# Fitting a helical minibinder to a DNA-deoxyinosine glycosylase

A site built largely from loops poses a mixed chemical problem. Its backbone groups and polar side chains give up water when they are covered, so they need new hydrogen-bond partners, while its nonpolar patches need a close fit. Here the site belonged to a bacterial DNA-deoxyinosine glycosylase, and the binder was a helical protein of 69 residues. All structures and binding effects were computed rather than measured, and they may be mistaken.

Target sequence: MVRKASMSPVGSDDAVLLVLGSLPGEASLAAQRYYAHPRNQFWRLLGDAIGEPLATLDYEERLARLAARRIALWDVVSEATRSGSLDGAIRGATANPLADYVETHGDLRAVAFNGQTAAKIGRRALIGSALTLIDLPSSSPAYTLSYAAKADRWSVLGPLAPSAKSGRMA

Starting binder: MTEPEEKEEIYEKYELYVIAIDSTSNPDDVRTYISELETARRNTTSGLEYKFLSALIEFGQERLRRLLQ

Computed backbone of the complex, before any changes:
């Protein structure tokens, strides 16, 4: 079996907000967990934006909180070339079928892009869509904008995330 | 242009290098990325860009060291 180079989307079928990264990092692929690299600021930024303590929770609880807030995660590409020049790596990338995702998630209202590469690829894939499309500064610690400035930009997600469903109602 | 806006433009210019260094398992690719970033650093006249590229080169070198262990 070829090693899986992609990650399946996470979240419930009733998602209203989809947050897209560009492609999974090596740590995330190995663990099959979104934003697994310990220095990535994703969980802190998203948690602060929606008022959930995501950074302090384990991964399974993070996903439960996102599902309760009807937030899904995915990436715009599933894999990239692991050799050659930088242009070759992106040129060899396999796009995820975002249009199919939108078709099967009828409650979706917004898509947010984590970083410029995700935005460029995702907006091209979603051209003509009625969804609200949002560009976010990358959660990567290599992005030199201060945390406060990133968090201010990410705060636009708060109004887009519904109040938590009573998810354990029976 | 404000300093925060210039920093954002610099990051966007090199975002693909950040992604590629983080996602590859091939040390030869990382060596190539570092070399390209060193060339860009030699050519820049922007102090902010020079500092960013220096940090990104160190990021690549740290990744390379882990791949070679």
């Amino acid at each position: 079996m070829v090693r899986k180079a992609s990650m399946s989307p996470v979240g419930s079928d009733d998602a209203v907000l989809l947050v897209l990264g560009s492609l999974p990092g090596e740590a995330s692929l190995a663990a099959q967990r979104y934003y697994a690299h310990p220095r990535n600021q994703f969980w802190r930024l998203l948690g602060d934006a929606i008022g959930e303590p995501l950074a302090t929770l384990d991964y399974e609880e993070r996903l439960a909180r996102l599902a309760a807030r009807r937030i899904a995660l995915w990436d715009v590409v599933s894999e990239a070339t692991r050799s050659g020049s930088l242009d070759g790596a992106i040129r060899g990338a396999t796009a995820n079928p975002l249009a199919d995702y939108v078709e099967t998630h009828g409650d979706l209202r917004a898509v947010a892009f984590n970083g410029q590469t995700a935005a460029k690829i995702g907006r091209r894939a979603l051209i003509g869509s009625a969804l609200t499309l949002i560009d976010l500064p990358s959660s990567s610690p290599a992005y030199t904008l201060s945390y406060a400035a990133k968090a201010d930009r990410w705060s636009v997600l708060g109004p887009l995330a519904p109040s938590a469903k009573s998810g354990r109602m029976a | 242009m404000t300093e925060p806006e210039e920093k954002e433009e610099i990051y966007e210019k090199y975002e693909l290098y950040v992604i590629a260094i983080d996602s590859t398992s091939n040390p030869d690719d990382v060596r190539t990325y570092i070399s390209e970033l060193e060339t860009a650093r030699r050519n820049t006249t922007s102090g902010l860009e020079y500092k960013f590229l220096s940090a990104l080169i160190e990021f690549g070198q740290e990744r390379l060291r882990r791949l070679l262990q």

Each mutant was made from the running best, initially the starting binder, and compared with it.

## D29R

The D29R mutant ranked worse. In binder helix 2, Asp29 had rested against target Ser83 and hydrogen-bonded to the backbone of target Gly84. With arginine, the model could not place the binder reliably. A long, positive side chain may have been unwelcome near target Arg82.

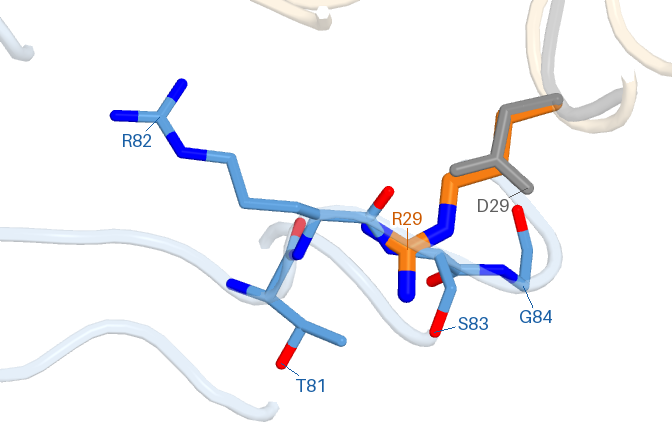
D29R laid onto the earlier pose, with the old side chain in gray, the new one in orange, and target Thr81, Arg82, Ser83 and Gly84 in blue. Each close-up shows one of several predicted models, with close polar atoms joined by dashes; a bond that most other predictions lack is treated as absent in the text.

## E15K

E15K, in helix 1, was predicted to impair binding. Binder Glu15 had lain against target Gly115, Gln116 and Thr117, hydrogen-bonding to the backbone of the latter two and to the threonine side chain. The mutant had no dependable placement. A carboxylate accepts hydrogen bonds whereas lysine donates them, so the substitution probably left those target groups without a partner.

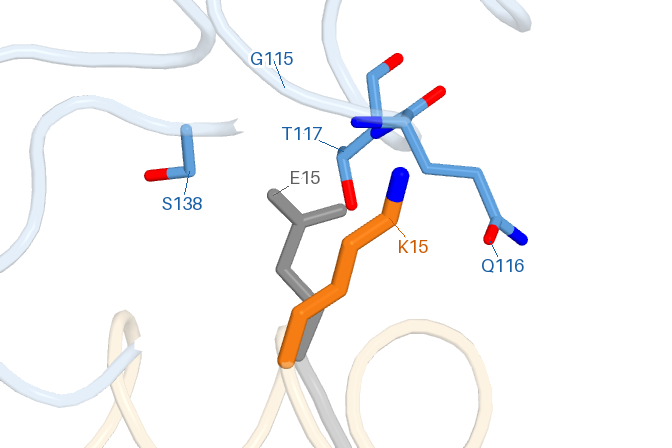
E15K laid onto the earlier pose, beside target Gly115, Gln116, Thr117 and Ser138.

## D29I

D29I left the ranking about the same and was not kept. Binder Ile29 touched target Arg82 and Ser83 but lacked the aspartate's hydrogen bond to target Gly84. Elsewhere, binder Glu8 and Tyr11 lost their packing against target Tyr143 and Ala142, respectively. The hydrogen bond thus seemed dispensable, suggesting that arginine had suffered from its own charge or length.

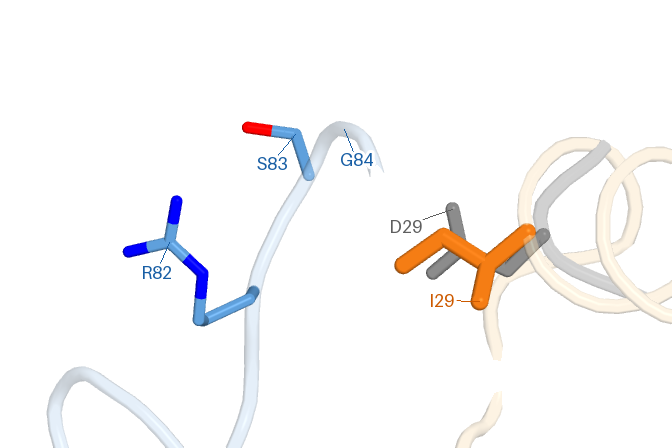
D29I with target Arg82, Ser83 and Gly84.

## E15G

By the model, the E15G mutant was less likely to bind. Glycine removed the side chain that had bonded to target Gln116 and Thr117, and the binder's position became uncertain. Losing the glutamate was therefore costly even without a charge reversal, although glycine may also have loosened the helix.

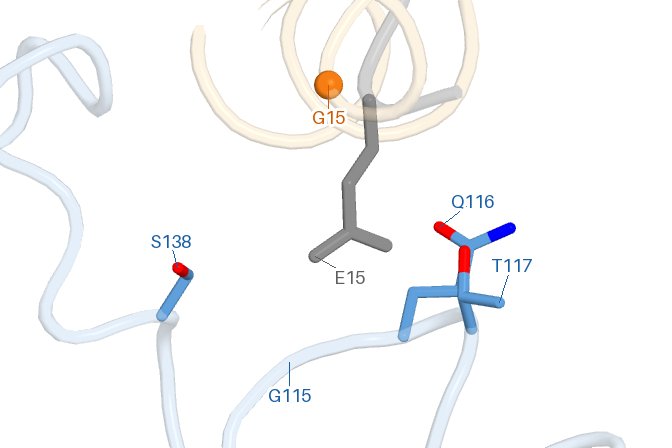
E15G superimposed on the earlier pose, near target Gly115, Gln116, Thr117 and Ser138.

## E8D

With E8D, predicted binding was essentially unchanged, and the starting binder remained the running best. Binder Asp8 preserved the salt bridge to target Arg153 and hydrogen-bonded to target Tyr143, against which glutamate had packed. Binder Glu12 gained a salt bridge to target Lys120, while binder Arg63 lost its bridge to target Glu26. Either acid apparently had enough reach at position 8.

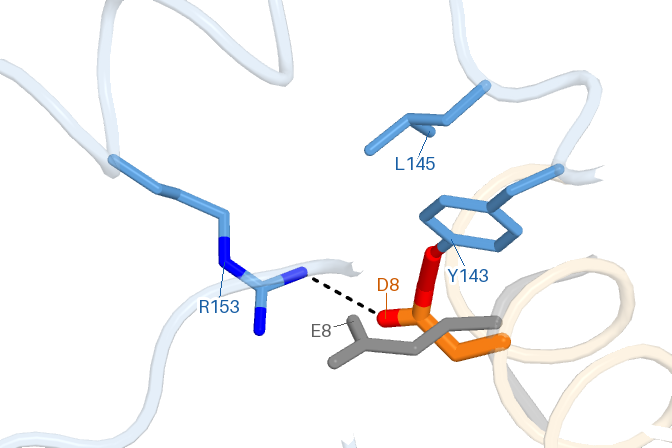
E8D with target Tyr143, Leu145 and Arg153.

## L56I

The L56I mutant ranked far better and became the running best. In binder helix 3, Leu56 had made no consistent contact with the target, and Ile56 only grazed target Ala142. New packing appeared elsewhere: binder Lys7 met target Leu145, binder Phe52 met target Tyr143, and binder Phe59 met target Ala142. Binder Glu8 and Tyr11 lost their packing against target Tyr143 and Ala142, respectively.

Isoleucine branches closer to the backbone than leucine does. It may have adjusted how the helices sat together and so presented other side chains differently, since its own contact hardly explained so large a gain.

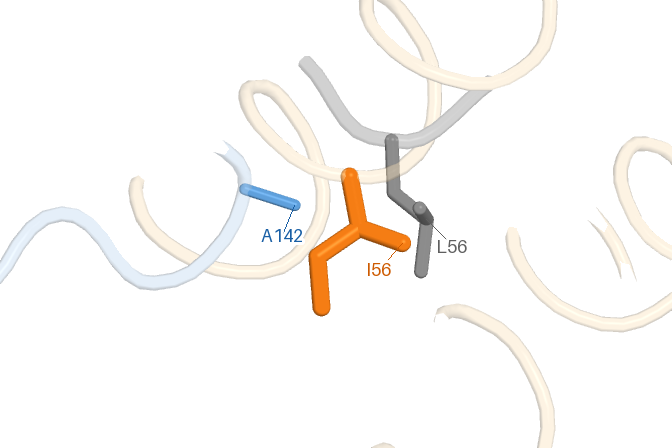
L56I with target Ala142.

## E15T

E15T, made on the L56I background, was predicted to impair binding severely. Binder Glu15 had still been hydrogen-bonded to target Gln116 and Thr117, and the mutant yielded no trustworthy complex. Threonine can form hydrogen bonds, but its short, neutral side chain probably could not span the same gap.

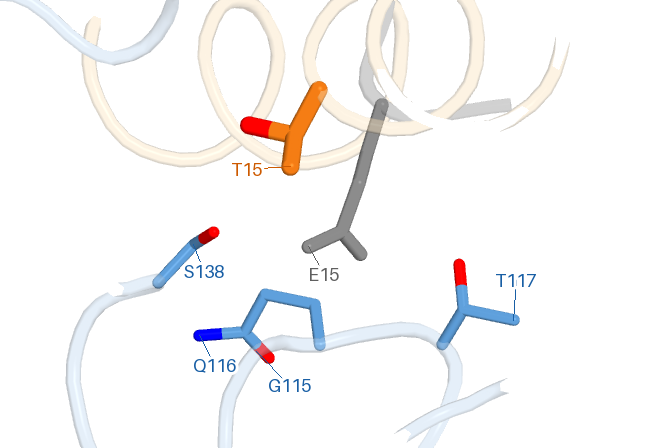
E15T laid onto the earlier pose, with target Gly115, Gln116, Thr117 and Ser138.

## E15H

The E15H mutant ranked far worse than the running best. The model found no reliable arrangement to replace the one in which glutamate engaged target Gln116 and Thr117. Histidine is longer than threonine and also polar, but its ring presumably could not reproduce the charge and geometry of a carboxylate.

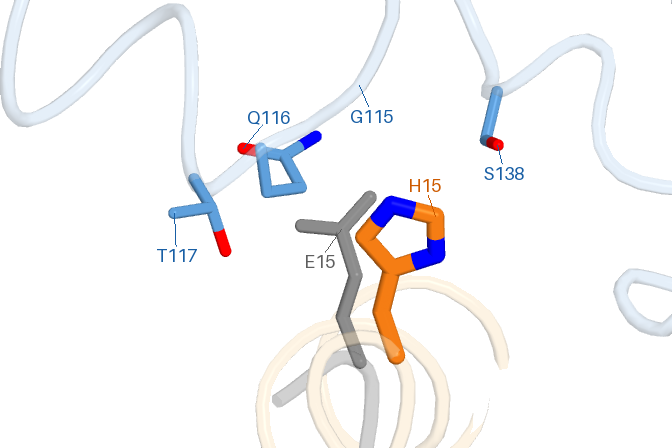
E15H superimposed on the earlier pose, beside target Gly115, Gln116, Thr117 and Ser138.

## E12N

E12N made the design far more likely to bind, by the model, and L56I+E12N became the running best. Binder Asn12 lay against target Gln116, just as glutamate had. Farther away, binder Asp29 picked up a hydrogen bond to the backbone of target Gly84, and binder Ala55 came against target Thr144. A neutral amide may have been cheaper to shield from water than an acid, but the local contacts did not explain the gain.

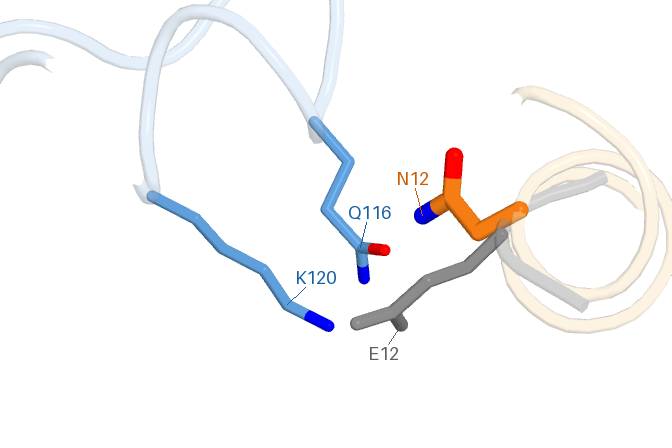
E12N with target Gln116 and Lys120.

## F59P

F59P ranked worse and was dropped. The ring of binder Phe59 had covered target Pro141 and Ala142, whereas proline made no lasting contact. Binder Lys7, Ser23 and Phe52 also lost contacts with target Leu145, Arg82 and Tyr143, respectively. Binder Tyr11 gained a hydrogen bond to target Ser138 and packing against target Ser140 and Ala142, evidently too little to compensate. Both the missing ring and proline's tendency to disrupt helices could have contributed.

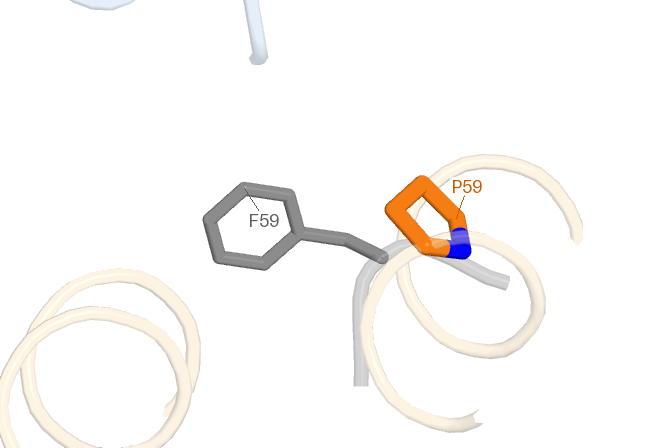
F59P, with the old binder laid onto the new pose and no target residue close enough to be drawn.

## R63F

The R63F mutant ranked about level with the running best and was not carried forward. Binder Arg63 had leaned against target Glu26, which phenylalanine only brushed. The arginine made no salt bridge in this background, which may explain why its charge could be spared.

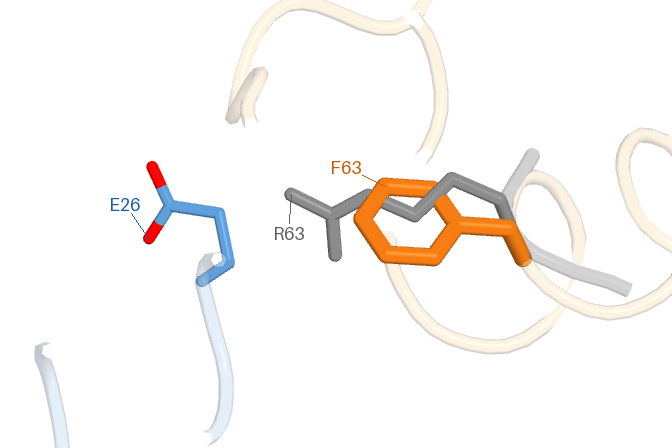
R63F with target Glu26.

## S23A

S23A had little effect on predicted binding, so serine stayed. Binder Ser23 had made a backbone hydrogen bond to target Arg82. Alanine instead made only glancing contact with that residue and with the target stretch from Leu23 to Glu26. Either small side chain seemed acceptable here.

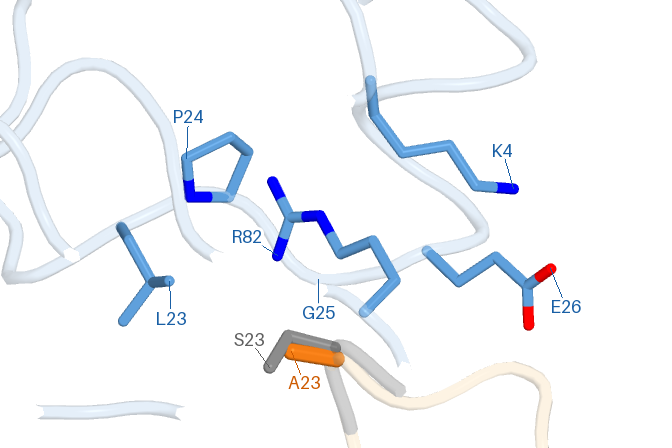
S23A with target Lys4, Leu23, Pro24, Gly25, Glu26 and Arg82.

## F52Q

F52Q was predicted to improve binding, making L56I+E12N+F52Q the running best. Binder Phe52 had packed against target Tyr143. Glutamine kept that contact, added packing against target Thr144, and hydrogen-bonded both to that threonine's side chain and to the backbone of target Ala142 and Thr144. Binder Ser23 lost its bond to target Arg82, and binder Ala55 lost contact with target Thr144.

An amide can both donate and accept hydrogen bonds. It probably suited this loop because it satisfied polar groups that a phenyl ring could only cover.

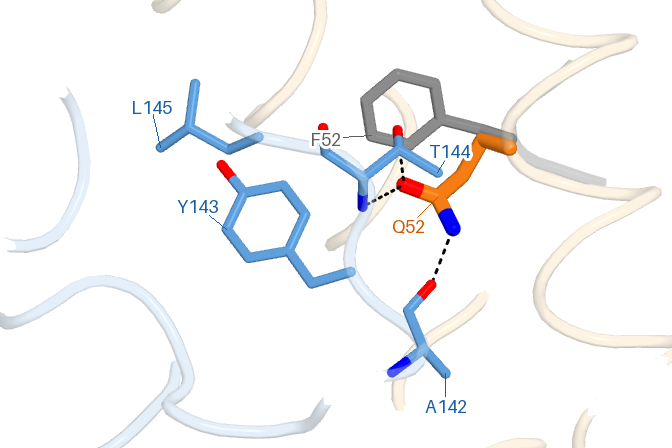
F52Q with target Ala142, Tyr143, Thr144 and Leu145.

## D29E

The D29E mutant was about as likely to bind as the running best, by the model, and was not kept. In this background, binder Asp29 only just reached target Arg82. The longer glutamate settled against it, and binder Leu16 gained contact with target Asp87. As with isoleucine, contact with that arginine brought no clear benefit.

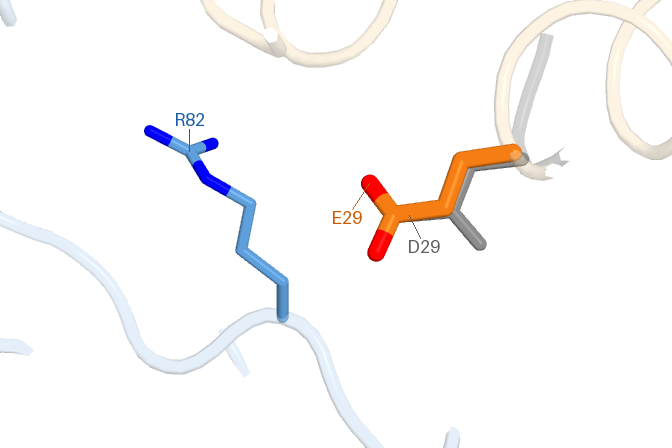
D29E with target Arg82.

## K7L

K7L ranked about the same, leaving the running best in place. Binder Leu7 lay against target Leu145 as lysine had, while binder Glu8 lost a backbone hydrogen bond to target Tyr143. Lysine had probably been using its hydrocarbon stem, a role that leucine could also fill.

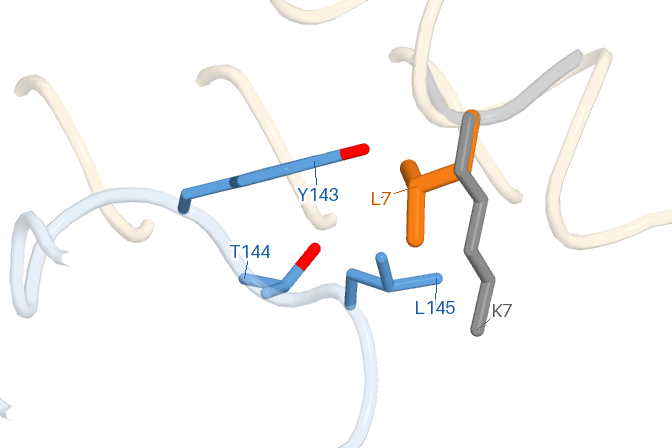
K7L with target Tyr143, Thr144 and Leu145.

## K7M

Predicted binding hardly changed with K7M, and lysine was retained. Binder Met7 kept lysine's contact with target Leu145 and also reached target Thr144. This again suggested that a nonpolar stretch of side chain sufficed, with or without a charged tip.

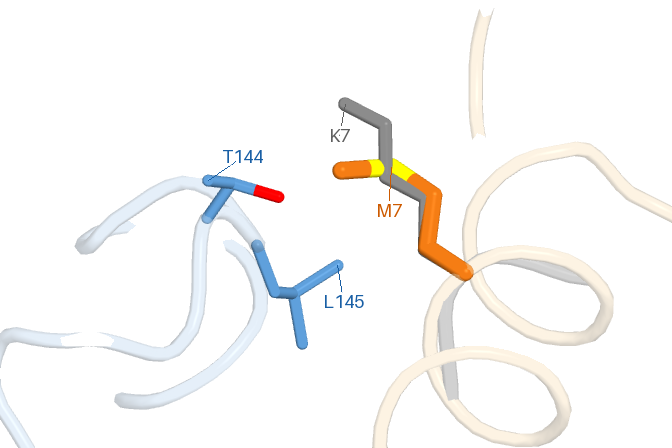
K7M with target Thr144 and Leu145.

## L56I+E12N+F52Q

The best design overall carried L56I+E12N+F52Q. It ranked far better than the starting binder, and its interface was predicted with confidence.

Final binder: MTEPEEKEEIYNKYELYVIAIDSTSNPDDVRTYISELETARRNTTSGLEYKQLSAIIEFGQERLRRLLQ

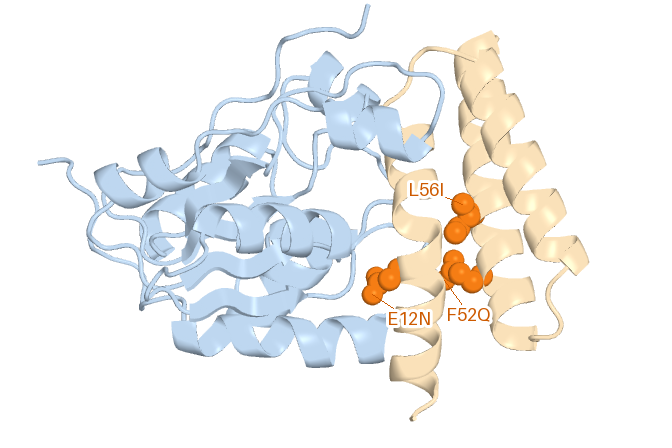
The whole final complex, with the target in pale blue, the binder in pale orange, and the side chains changed by L56I+E12N+F52Q as orange spheres.

## What the predictions favored

The clearest preference was for glutamate at binder position 15, hydrogen-bonded to target Gln116 and Thr117. Around it, binder Leu16, Tyr17, Ile19 and Tyr33 covered nonpolar surface on target Leu23, Leu86 and Ile90, although these positions were never varied. Along the target loop from Pro141 to Thr144, the predictions favored a hydrogen-bonding glutamine at binder position 52 and the phenylalanine ring at 59. They also strongly preferred isoleucine to leucine at 56 and asparagine to glutamate at 12, possibly for indirect reasons.

Other binder positions allowed more freedom. Either acid at 8 paired with target Arg153, and lysine, leucine or methionine at 7 met target Leu145. Alanine at 23, isoleucine or glutamate at 29, and phenylalanine at 63 were all tolerated. The changes to avoid, by the model, were arginine at 29, proline at 59 and, above all, replacing the carboxylate of binder Glu15.